Side-chain changes in a minibinder against diphosphoinositol-polyphosphate diphosphatase

The target is a diphosphoinositol-polyphosphate diphosphatase from flowering plants (Mesangiospermae).

Target sequence: MKLDTCNGNIEASQSPPTGDDAEREGEEIFVPPLNFAMVDNGIFRSGFPEAANFGFLKSLRLRSVIYLCPEPYPEANSEFLKANGIRLYQFGIDGCKEPFVNIPDDTIREALKVVLDVRNHPVLIHCKRGKHRTGCLVGCLRRMQRWCLSSIFDEYQRFAAAKARVSDQRFIELFDISTFKNNPMSFSCSRK

Starting binder sequence: RKRFIPHSKFFENLPLFSNFPEYLIELMLENPDIFVAQSSSDPELIEKFKKNLEELYEKRKKR

Folding the sequences together gives this model.
Amino acid sequence: MKLDTCNGNIEASQSPPTGDDAEREGEEIFVPPLNFAMVDNGIFRSGFPEAANFGFLKSLRLRSVIYLCPEPYPEANSEFLKANGIRLYQFGIDGCKEPFVNIPDDTIREALKVVLDVRNHPVLIHCKRGKHRTGCLVGCLRRMQRWCLSSIFDEYQRFAAAKARVSDQRFIELFDISTFKNNPMSFSCSRK
Amino acid sequence: RKRFIPHSKFFENLPLFSNFPEYLIELMLENPDIFVAQSSSDPELIEKFKKNLEELYEKRKKR
């Protein structure tokens, strides 16, 4: 019927997700949000999570979410975070197109302090599509980790793809990491 | 000093995962295609990641 056309009858027409793992109790298929990736132990990135992604996000055991858009966090997403004890940090950055892109240095720095604080891990960083604003923040994190620029730009471009912006990459290149020498408590970097 | 660190080889460095919590290693093993396509679209690197992660998991289970 209408179930097999596109409206998610969980049946024959769509049930071939064979090779399933044990945690799939019929319909709990892990669906990662757009452009999901692991950045490091306890640090993840993505585009905007939707309700279909919440089961997957729960499996990550997140303690916090860094939301890089200026709009209010949607009610469904806020309810999900609240139900799972996940703290929201919002650092709104306008999603303008070139040539009107303006990446606020101070906003990126405040978000970095949250990312660098292991007490917030596991943390998910996301914006709308997980490309530009997320890519700027992750790129600046890689600067703090002393990655060479070619590797940083390679990572940025893998997510931004055809939408890669020179302004984002220039922002990452020019980002001044010396200001974190006076960072009081948040940059533990205590991996080893 | 750190003028060049080729982190594009992230998936080839098995010790980087030695400090990951067990639940995350298990989650990655159960869903390798979700986790291995992070900053690479090279199928050989993805397959090497899966293989290295399986070896790490088996070493932890050796007990």
């Amino acid at each position: 019927m209408k179930l097999d056309t596109c409206n998610g009858n969980i049946e024959a027409s769509q049930s071939p997700p064979t090779g399933d793992d044990a945690e799939r109790e019929g319909e709990e298929i892990f669906v990662p949000p757009l452009n999901f990736a692991m950045v490091d132990n306890g640090i993840f990135r993505s585009g905007f999570p939707e309700a279909a992604n919440f089961g997957f996000l729960k499996s990550l055991r997140l303690r916090s979410v860094i939301y890089l858009c200026p709009e209010p966090y949607p009610e469904a997403n806020s309810e999900f975070l609240k139900a799972n004890g996940i703290r929201l940090y919002q650092f709104g950055i306008d999603g303008c197109k070139e040539p009107f892109v303006n990446i606020p240095d101070d906003t990126i720095r405040e978000a970095l302090k949250v990312v660098l604080d292991v007490r917030n891990h596991p943390v998910l960083i996301h914006c709308k599509r997980g490309k530009h604003r997320t890519g700027c923040l992750v790129g600046c994190l890689r600067r703090m980790q002393r990655w060479c620029l070619s590797s940083i730009f390679d990572e940025y471009q893998r997510f931004a793809a055809a939408k890669a912006r020179v302004s984002d990459q220039r922002f990452i290149e020019l980002f001044d990491i010396s200001t974190f020498k006076n960072n009081p408590m948040s940059f533990s970097c205590s991996r080893k | 000093r750190k003028r060049f660190i080729p982190h594009s080889k992230f998936f080839e460095n098995l010790p980087l995962f030695s400090n990951f919590p067990e639940y995350l290693i298990e989650l990655m093993l159960e869903n390798p295609d979700i986790f291995v396509a992070q900053s690479s679209s090279d199928p050989e690197l993805i397959e090497k990641f899966k293989k290295n992660l399986e070896e790490l998991y088996e070493k932890r289970k050796k007990r």

The structures and binding effects here are all model predictions, so experiments might show something different.

The first design makes two changes to the binder, P6->N and V36->M. Against the starting sequence, they are predicted to give a far better binder. Loop residue N6 only grazes target S151, as the proline did, and position 36 in helix 3 has no steady target contact before or after. The contacts don't explain the gain. Both changes are carried forward.

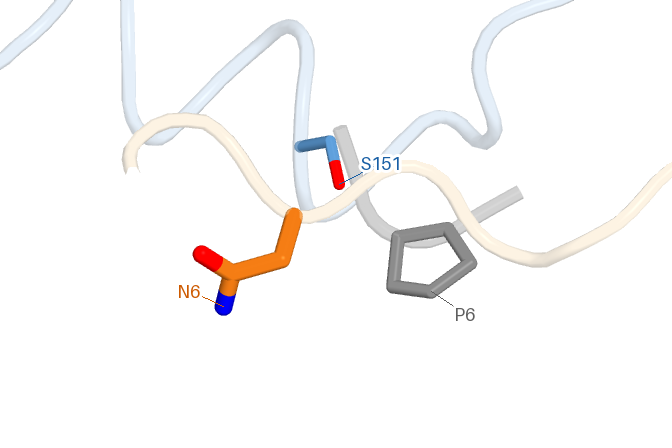
P6->N beside target S151, with the old side chain in gray, the new one in orange and target residues in blue. In every panel, a dashed line is a polar contact in that particular model; the text follows the consensus of the predictions, so the two can differ.

If this binder is given H7->Q, L16->Y and E30->K, it is expected to bind more strongly. H7 lay against target W147, E155 and R158, hydrogen bonding to the arginine. Q7 instead bonds to the backbone of target M38 and rests on target F159. In helix 1, Y16 makes a hydrogen bond to target D40, which a leucine side chain cannot do. Position 30 still has no steady contact, and binder I5 loses a backbone hydrogen bond to target S151. The new bonds may outweigh the lost ones, but no single change can take the credit. All three are kept.

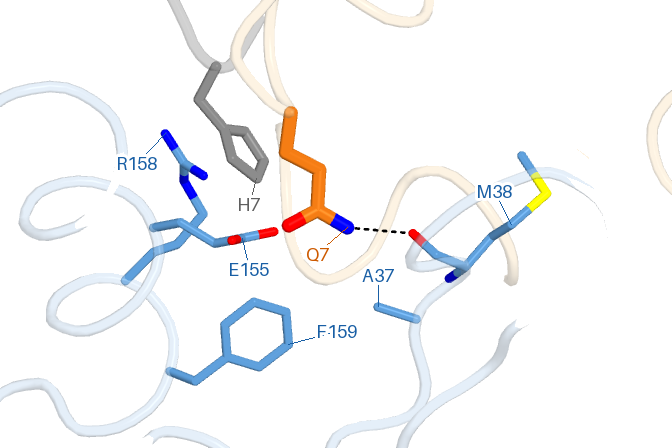
H7->Q with target M38, E155, R158 and F159, the old binder laid onto the new pose.

When a design with Q7->S and F10->K is set against the best design so far, its predicted binding is about the same. The binder shifts, and the short S7 gives up glutamine's contacts, only brushing target W147 and S151. Loop residue F10 lightly touched target M38, V39 and D40, whereas K10 sits near the like charge of target R142. Both changes look unfavorable, so the contacts don't account for the tie. Neither is kept.

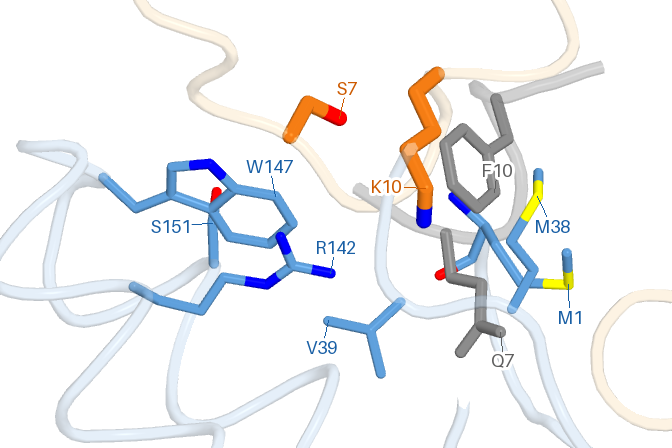
Q7->S and F10->K with target M38, R142, W147 and S151, the old binder laid onto the new pose.

The likely effect of F10->H alone is that modelled binding gets neither stronger nor weaker. Histidine trades phenylalanine's light contacts for a place against target W147, apparently an even exchange. F10 stays.

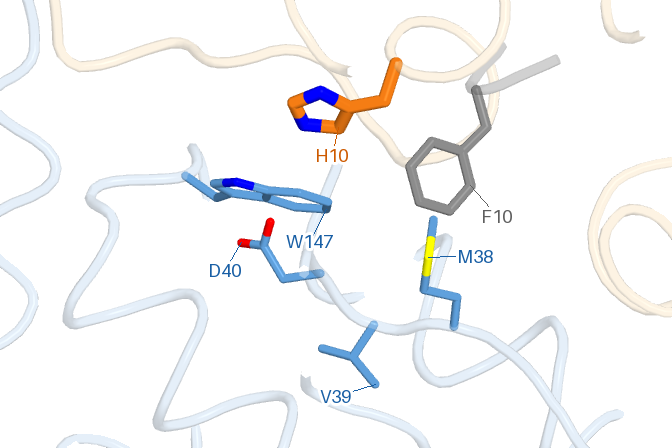
F10->H with target M38, V39, D40 and W147.

Against the best design so far, Q7->E, F20->L and I34->A are predicted to make a far poorer binder. E7 loses glutamine's contacts and brings a negative charge close to target E155. Loop residue F20 lay across target M38 and N41, but leucine reaches only N41. In helix 3, I34 fitted against a hydrophobic cluster of target F30, P32, F36 and F56, of which alanine keeps P32 and F56. The binder also moves, taking L27 off target F30 and Q38 off target A37. Repulsion and lost packing could both contribute, and the changes are dropped.

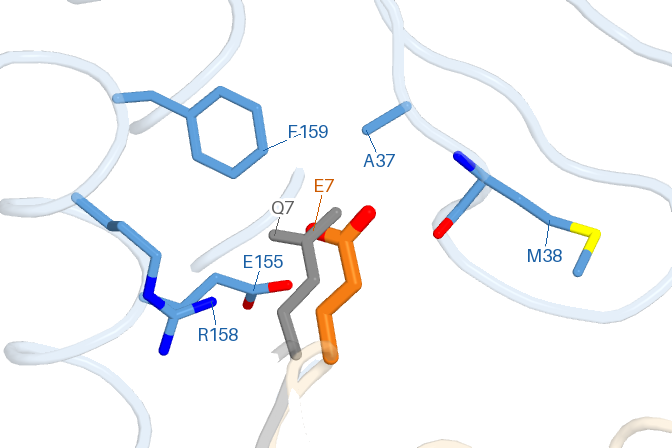
Q7->E with target M38, E155, R158 and F159.

With F10->M, the binder is expected to hold the target about as strongly as before. The pose moves and methionine finds no steady partner, which suggests that phenylalanine's glancing contacts add little. The change is not kept.

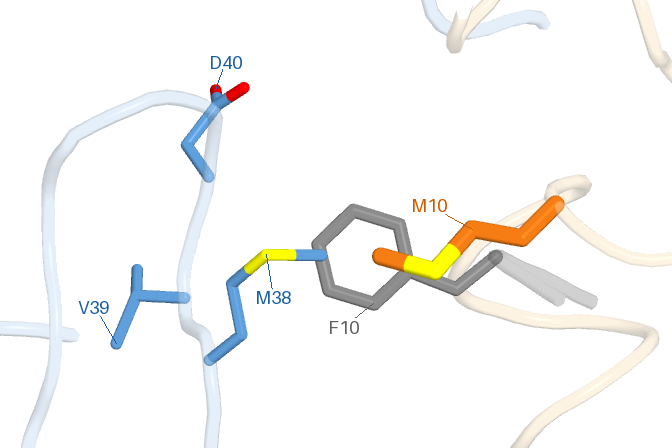
F10->M with target M38, V39 and D40.

Set against the best design so far, the F35->T design has far inferior predicted binding. F35, in helix 3, rested on the rings of target F36 and F56. With threonine the binder settles differently, and position 35 makes a backbone-to-backbone hydrogen bond with target M38. Binder L24 and M36 gain contact with that methionine, L27 leaves target F30 and S59 for target F56, and Q38 loses target A37. Since this change stands alone, it points to F35 as important, probably because a small polar side chain cannot cover an aromatic patch. F35 stays.

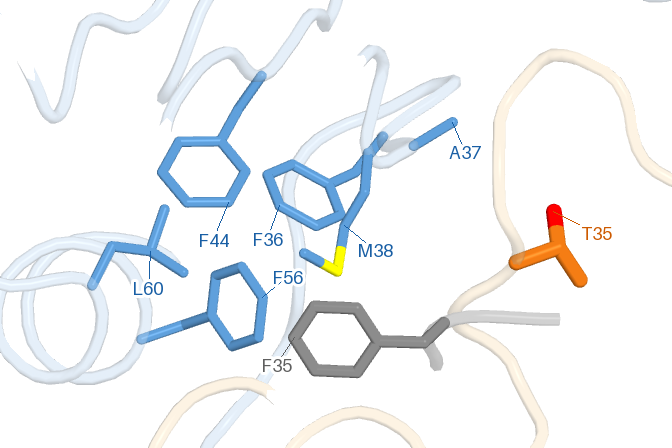
F35->T with target F36, M38, F44, F56 and L60.

The predicted effect of K2->R, F4->I and L24->E is that binding gets much weaker. Position 2 has no steady contact either way, and I4 only skims target W147, where F4 sat firmly. In helix 2, L24 lay against target F44, while E24 hydrogen bonds to the backbone of target G42. Binder Y23 loses its packing against target L60, though N31 gains target F30. Placing a charge beside a hydrophobic surface is a plausible cause, since a carboxylate is costly to take out of water, but the other changes may share the blame. None is kept.

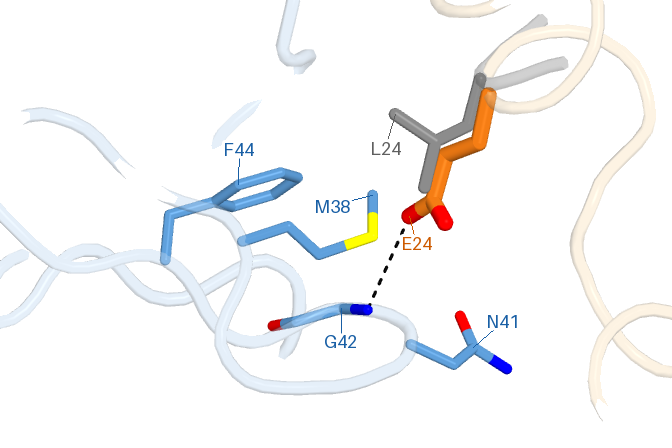
L24->E with target M38, N41, G42 and F44.

Compared with the best design so far, P21->W is predicted to leave a far poorer binder. P21, in the loop before helix 2, made only slight contact with target N41. The variant cannot be placed reliably on the target, so there are no new contacts to read. Proline may shape the loop that positions binder F20, or tryptophan may simply not fit. P21 stays.

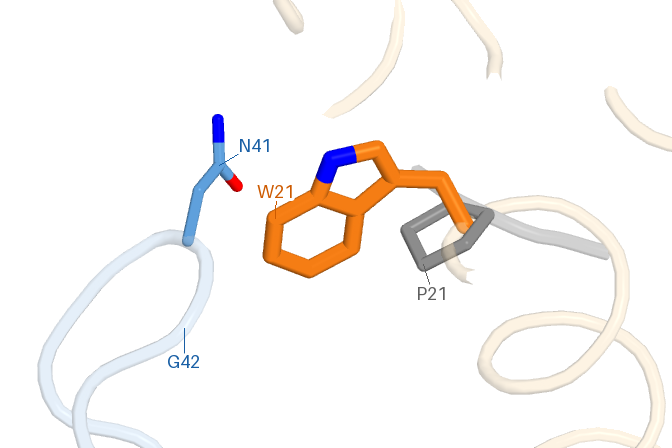
P21->W with target N41 and G42.

If the binder takes F20->Y, L24->V and N31->D, it is expected to bind much less strongly. Before the changes, F20 covered target M38 and N41, L24 met target F44, and loop residue N31 grazed target F30. Afterward no dependable bound arrangement emerges. An added hydroxyl, a shorter branched side chain and a new charge could each disturb these largely nonpolar contacts. All three are discarded.

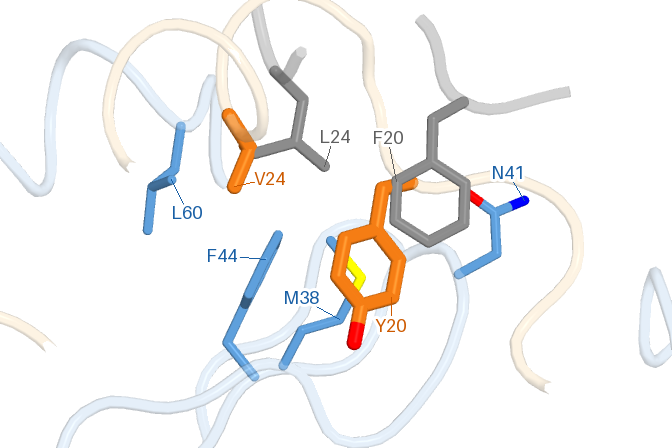
F20->Y and L24->V with target M38, N41, F44 and L60.

The F10->W design is set against the best design so far, and its computed binding is superior. Where phenylalanine only brushed target M38, V39 and D40, tryptophan sits against M38. Its larger ring probably reaches far enough to pack well on the methionine, a contact that lysine, histidine and methionine at this position did not make. W10 is carried forward.

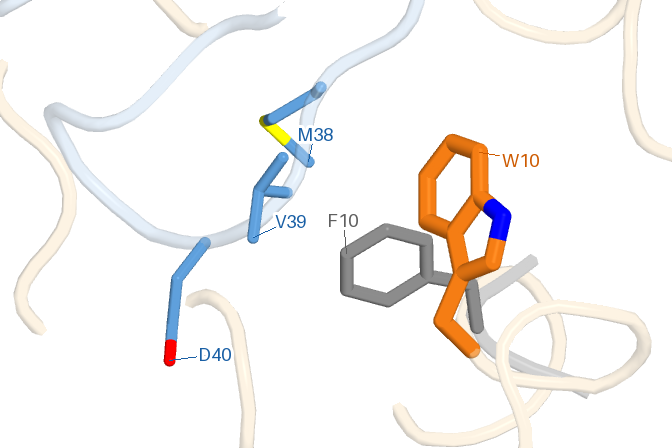
F10->W with target M38, V39 and D40.

The expected effect of I5->K on this updated binder is that binding stays about the same. Loop residue I5 leaned on target W147, while lysine has no lasting contact and the pose shifts. That packing therefore seems dispensable, but with nothing gained, I5 stays.

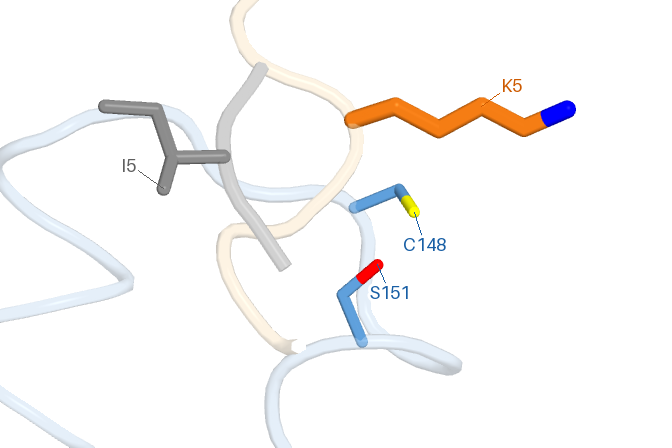
I5->K with target C148 and S151, the old binder laid onto the new pose.

Against the best design so far, R3->K and I34->A are predicted to give a far poorer binder. Position 3 is a marginal loop contact near target Q145 and W147 with either residue. A34, however, keeps only target P32 and loses F30, F36 and F56. As the binder shifts, F35 picks up target L60, but L27 again leaves target F30 and Q38 leaves target A37. Shrinking I34 is the likelier cause, given the similar losses in the earlier design containing it, though it is not tested alone. Both changes are dropped.

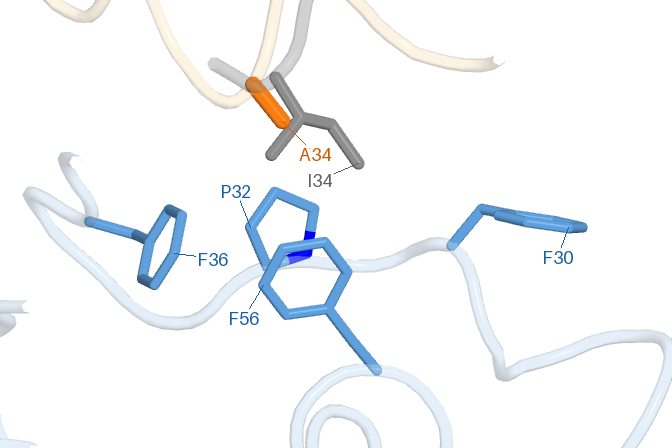
I34->A with target F30, P32, F36 and F56.

Given F20->I and N31->Q, the binder is expected to bind less strongly. Like leucine before it, I20 keeps target N41 but loses target M38. Q31 makes fuller contact with target F30 than asparagine did, yet the pose moves and binder Y16 loses its hydrogen bond to target D40. These aliphatic side chains seem unable to span what the ring at position 20 does. Neither change is kept.

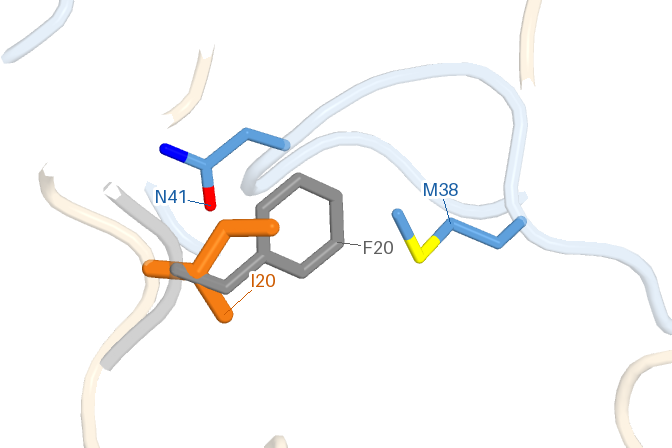
F20->I with target M38 and N41.

A design with N19->M, L27->P and I34->V shows far inferior predicted binding next to the best design so far. Loop residue N19 had a backbone hydrogen bond to target N41, L27 lay against target F30 and S59, and I34 filled the hydrophobic cluster. The variant's placement is too uncertain to interpret. Proline within helix 2 is a natural suspect because it lacks the backbone NH that a helix uses, although valine also removes bulk at position 34. The changes are discarded.

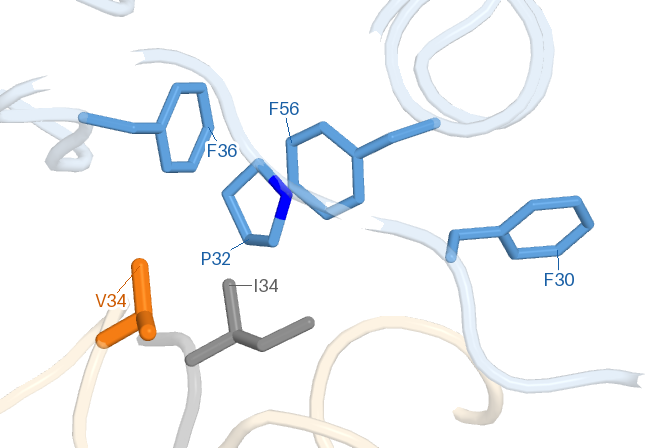
I34->V with target F30, P32, F36 and F56.

The predicted effect of R3->Y, F4->I and F35->L is that binding gets much weaker. In the shifted pose, Y3 leaves arginine's faint contacts with target D40, Q145 and W147 and just grazes target S188. Position 4 has no steady contact before or after. L35 loses target F36 and F56 and finds nothing in their place, which suggests that hydrophobicity alone is not enough here and that the ring matters. None of these is kept.

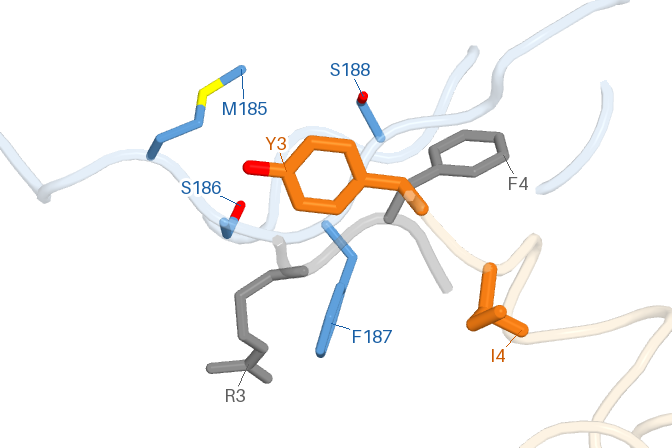
R3->Y and F4->I with target M185, S186, F187 and S188, the old binder laid onto the new pose.

Relative to the best design so far, Y16->V, F20->T and I34->F are predicted to make a far poorer binder. V16 loses tyrosine's hydrogen bond and most of its contact with target D40. T20 hydrogen bonds to target N41 but gives up target M38. F34 retains target F30, P32 and F56 while losing F36. The binder moves, so that W10 gains target W147 and F35 gains target F44 and L60, but N19 loses its bond to target N41 and Q38 comes off target A37 and F159. The new contacts apparently do not replace the old fit, and the changes are dropped.

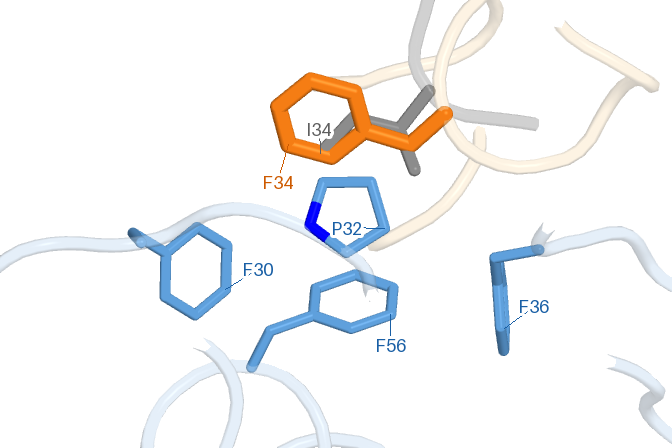
I34->F with target F30, P32, F36 and F56.

If the binder carries S8->L, L27->F and F35->T, it is expected to bind far less strongly. Loop residue S8 hardly reached target R158, whereas L27 rested on target F30 and S59, and F35 on target F36 and F56. The variant has no trustworthy bound pose. F35->T alone is predicted to be very damaging and could explain this result, so little can be said about the other two changes. None is kept.

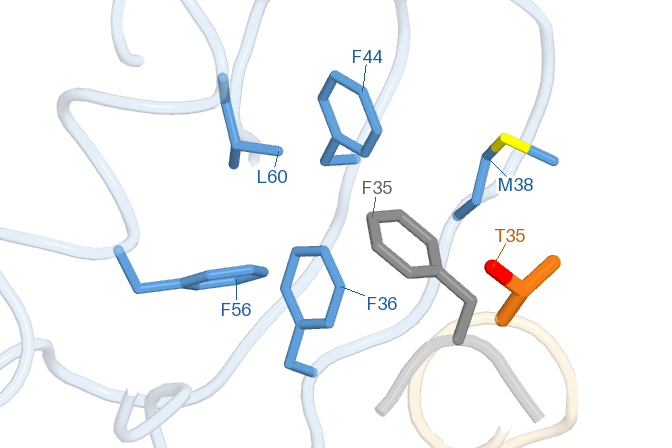
F35->T with target F36, M38, F44, F56 and L60, the variant laid onto the earlier design's pose.

The best design overall carries P6->N, H7->Q, F10->W, L16->Y, E30->K and V36->M. It is predicted to bind far better than the starting binder, and its interface is modelled with confidence.

Final binder sequence: RKRFINQSKWFENLPYFSNFPEYLIELMLKNPDIFMAQSSSDPELIEKFKKNLEELYEKRKKR

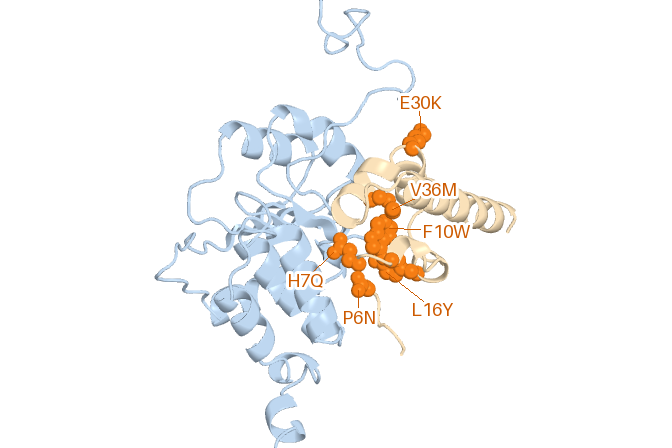
The whole final complex, with the target in pale blue, the binder in pale orange and the side chains that differ from the start as orange spheres.

The predictions favor a binder that closely covers the target's hydrophobic surface at F30, P32, F36, M38, F44 and F56. The clearest preference is for binder F35 against target F36 and F56. Beside it, a medium-sized branched I34 is favored, as designs with smaller or larger residues there fare much worse. The predictions also favor binder F20 across target M38 and N41, L24 on target F44, and L27 on target F30 and S59, although the evidence for positions 20, 24, 27 and 34 comes only from combined changes. Binder Y23, M28 and Q38 also contact the target but are never varied.

Around that core, the predictions favor a large aromatic W10 on target M38, and possibly a hydrogen bond donor such as Y16 facing target D40. Binder positions 5 and 10 tolerate substitution, while P21 is best kept over tryptophan. The predictions argue against shrinking the core side chains or making them polar and, less certainly, against proline in helix 2 or acidic residues beside target F44 or E155.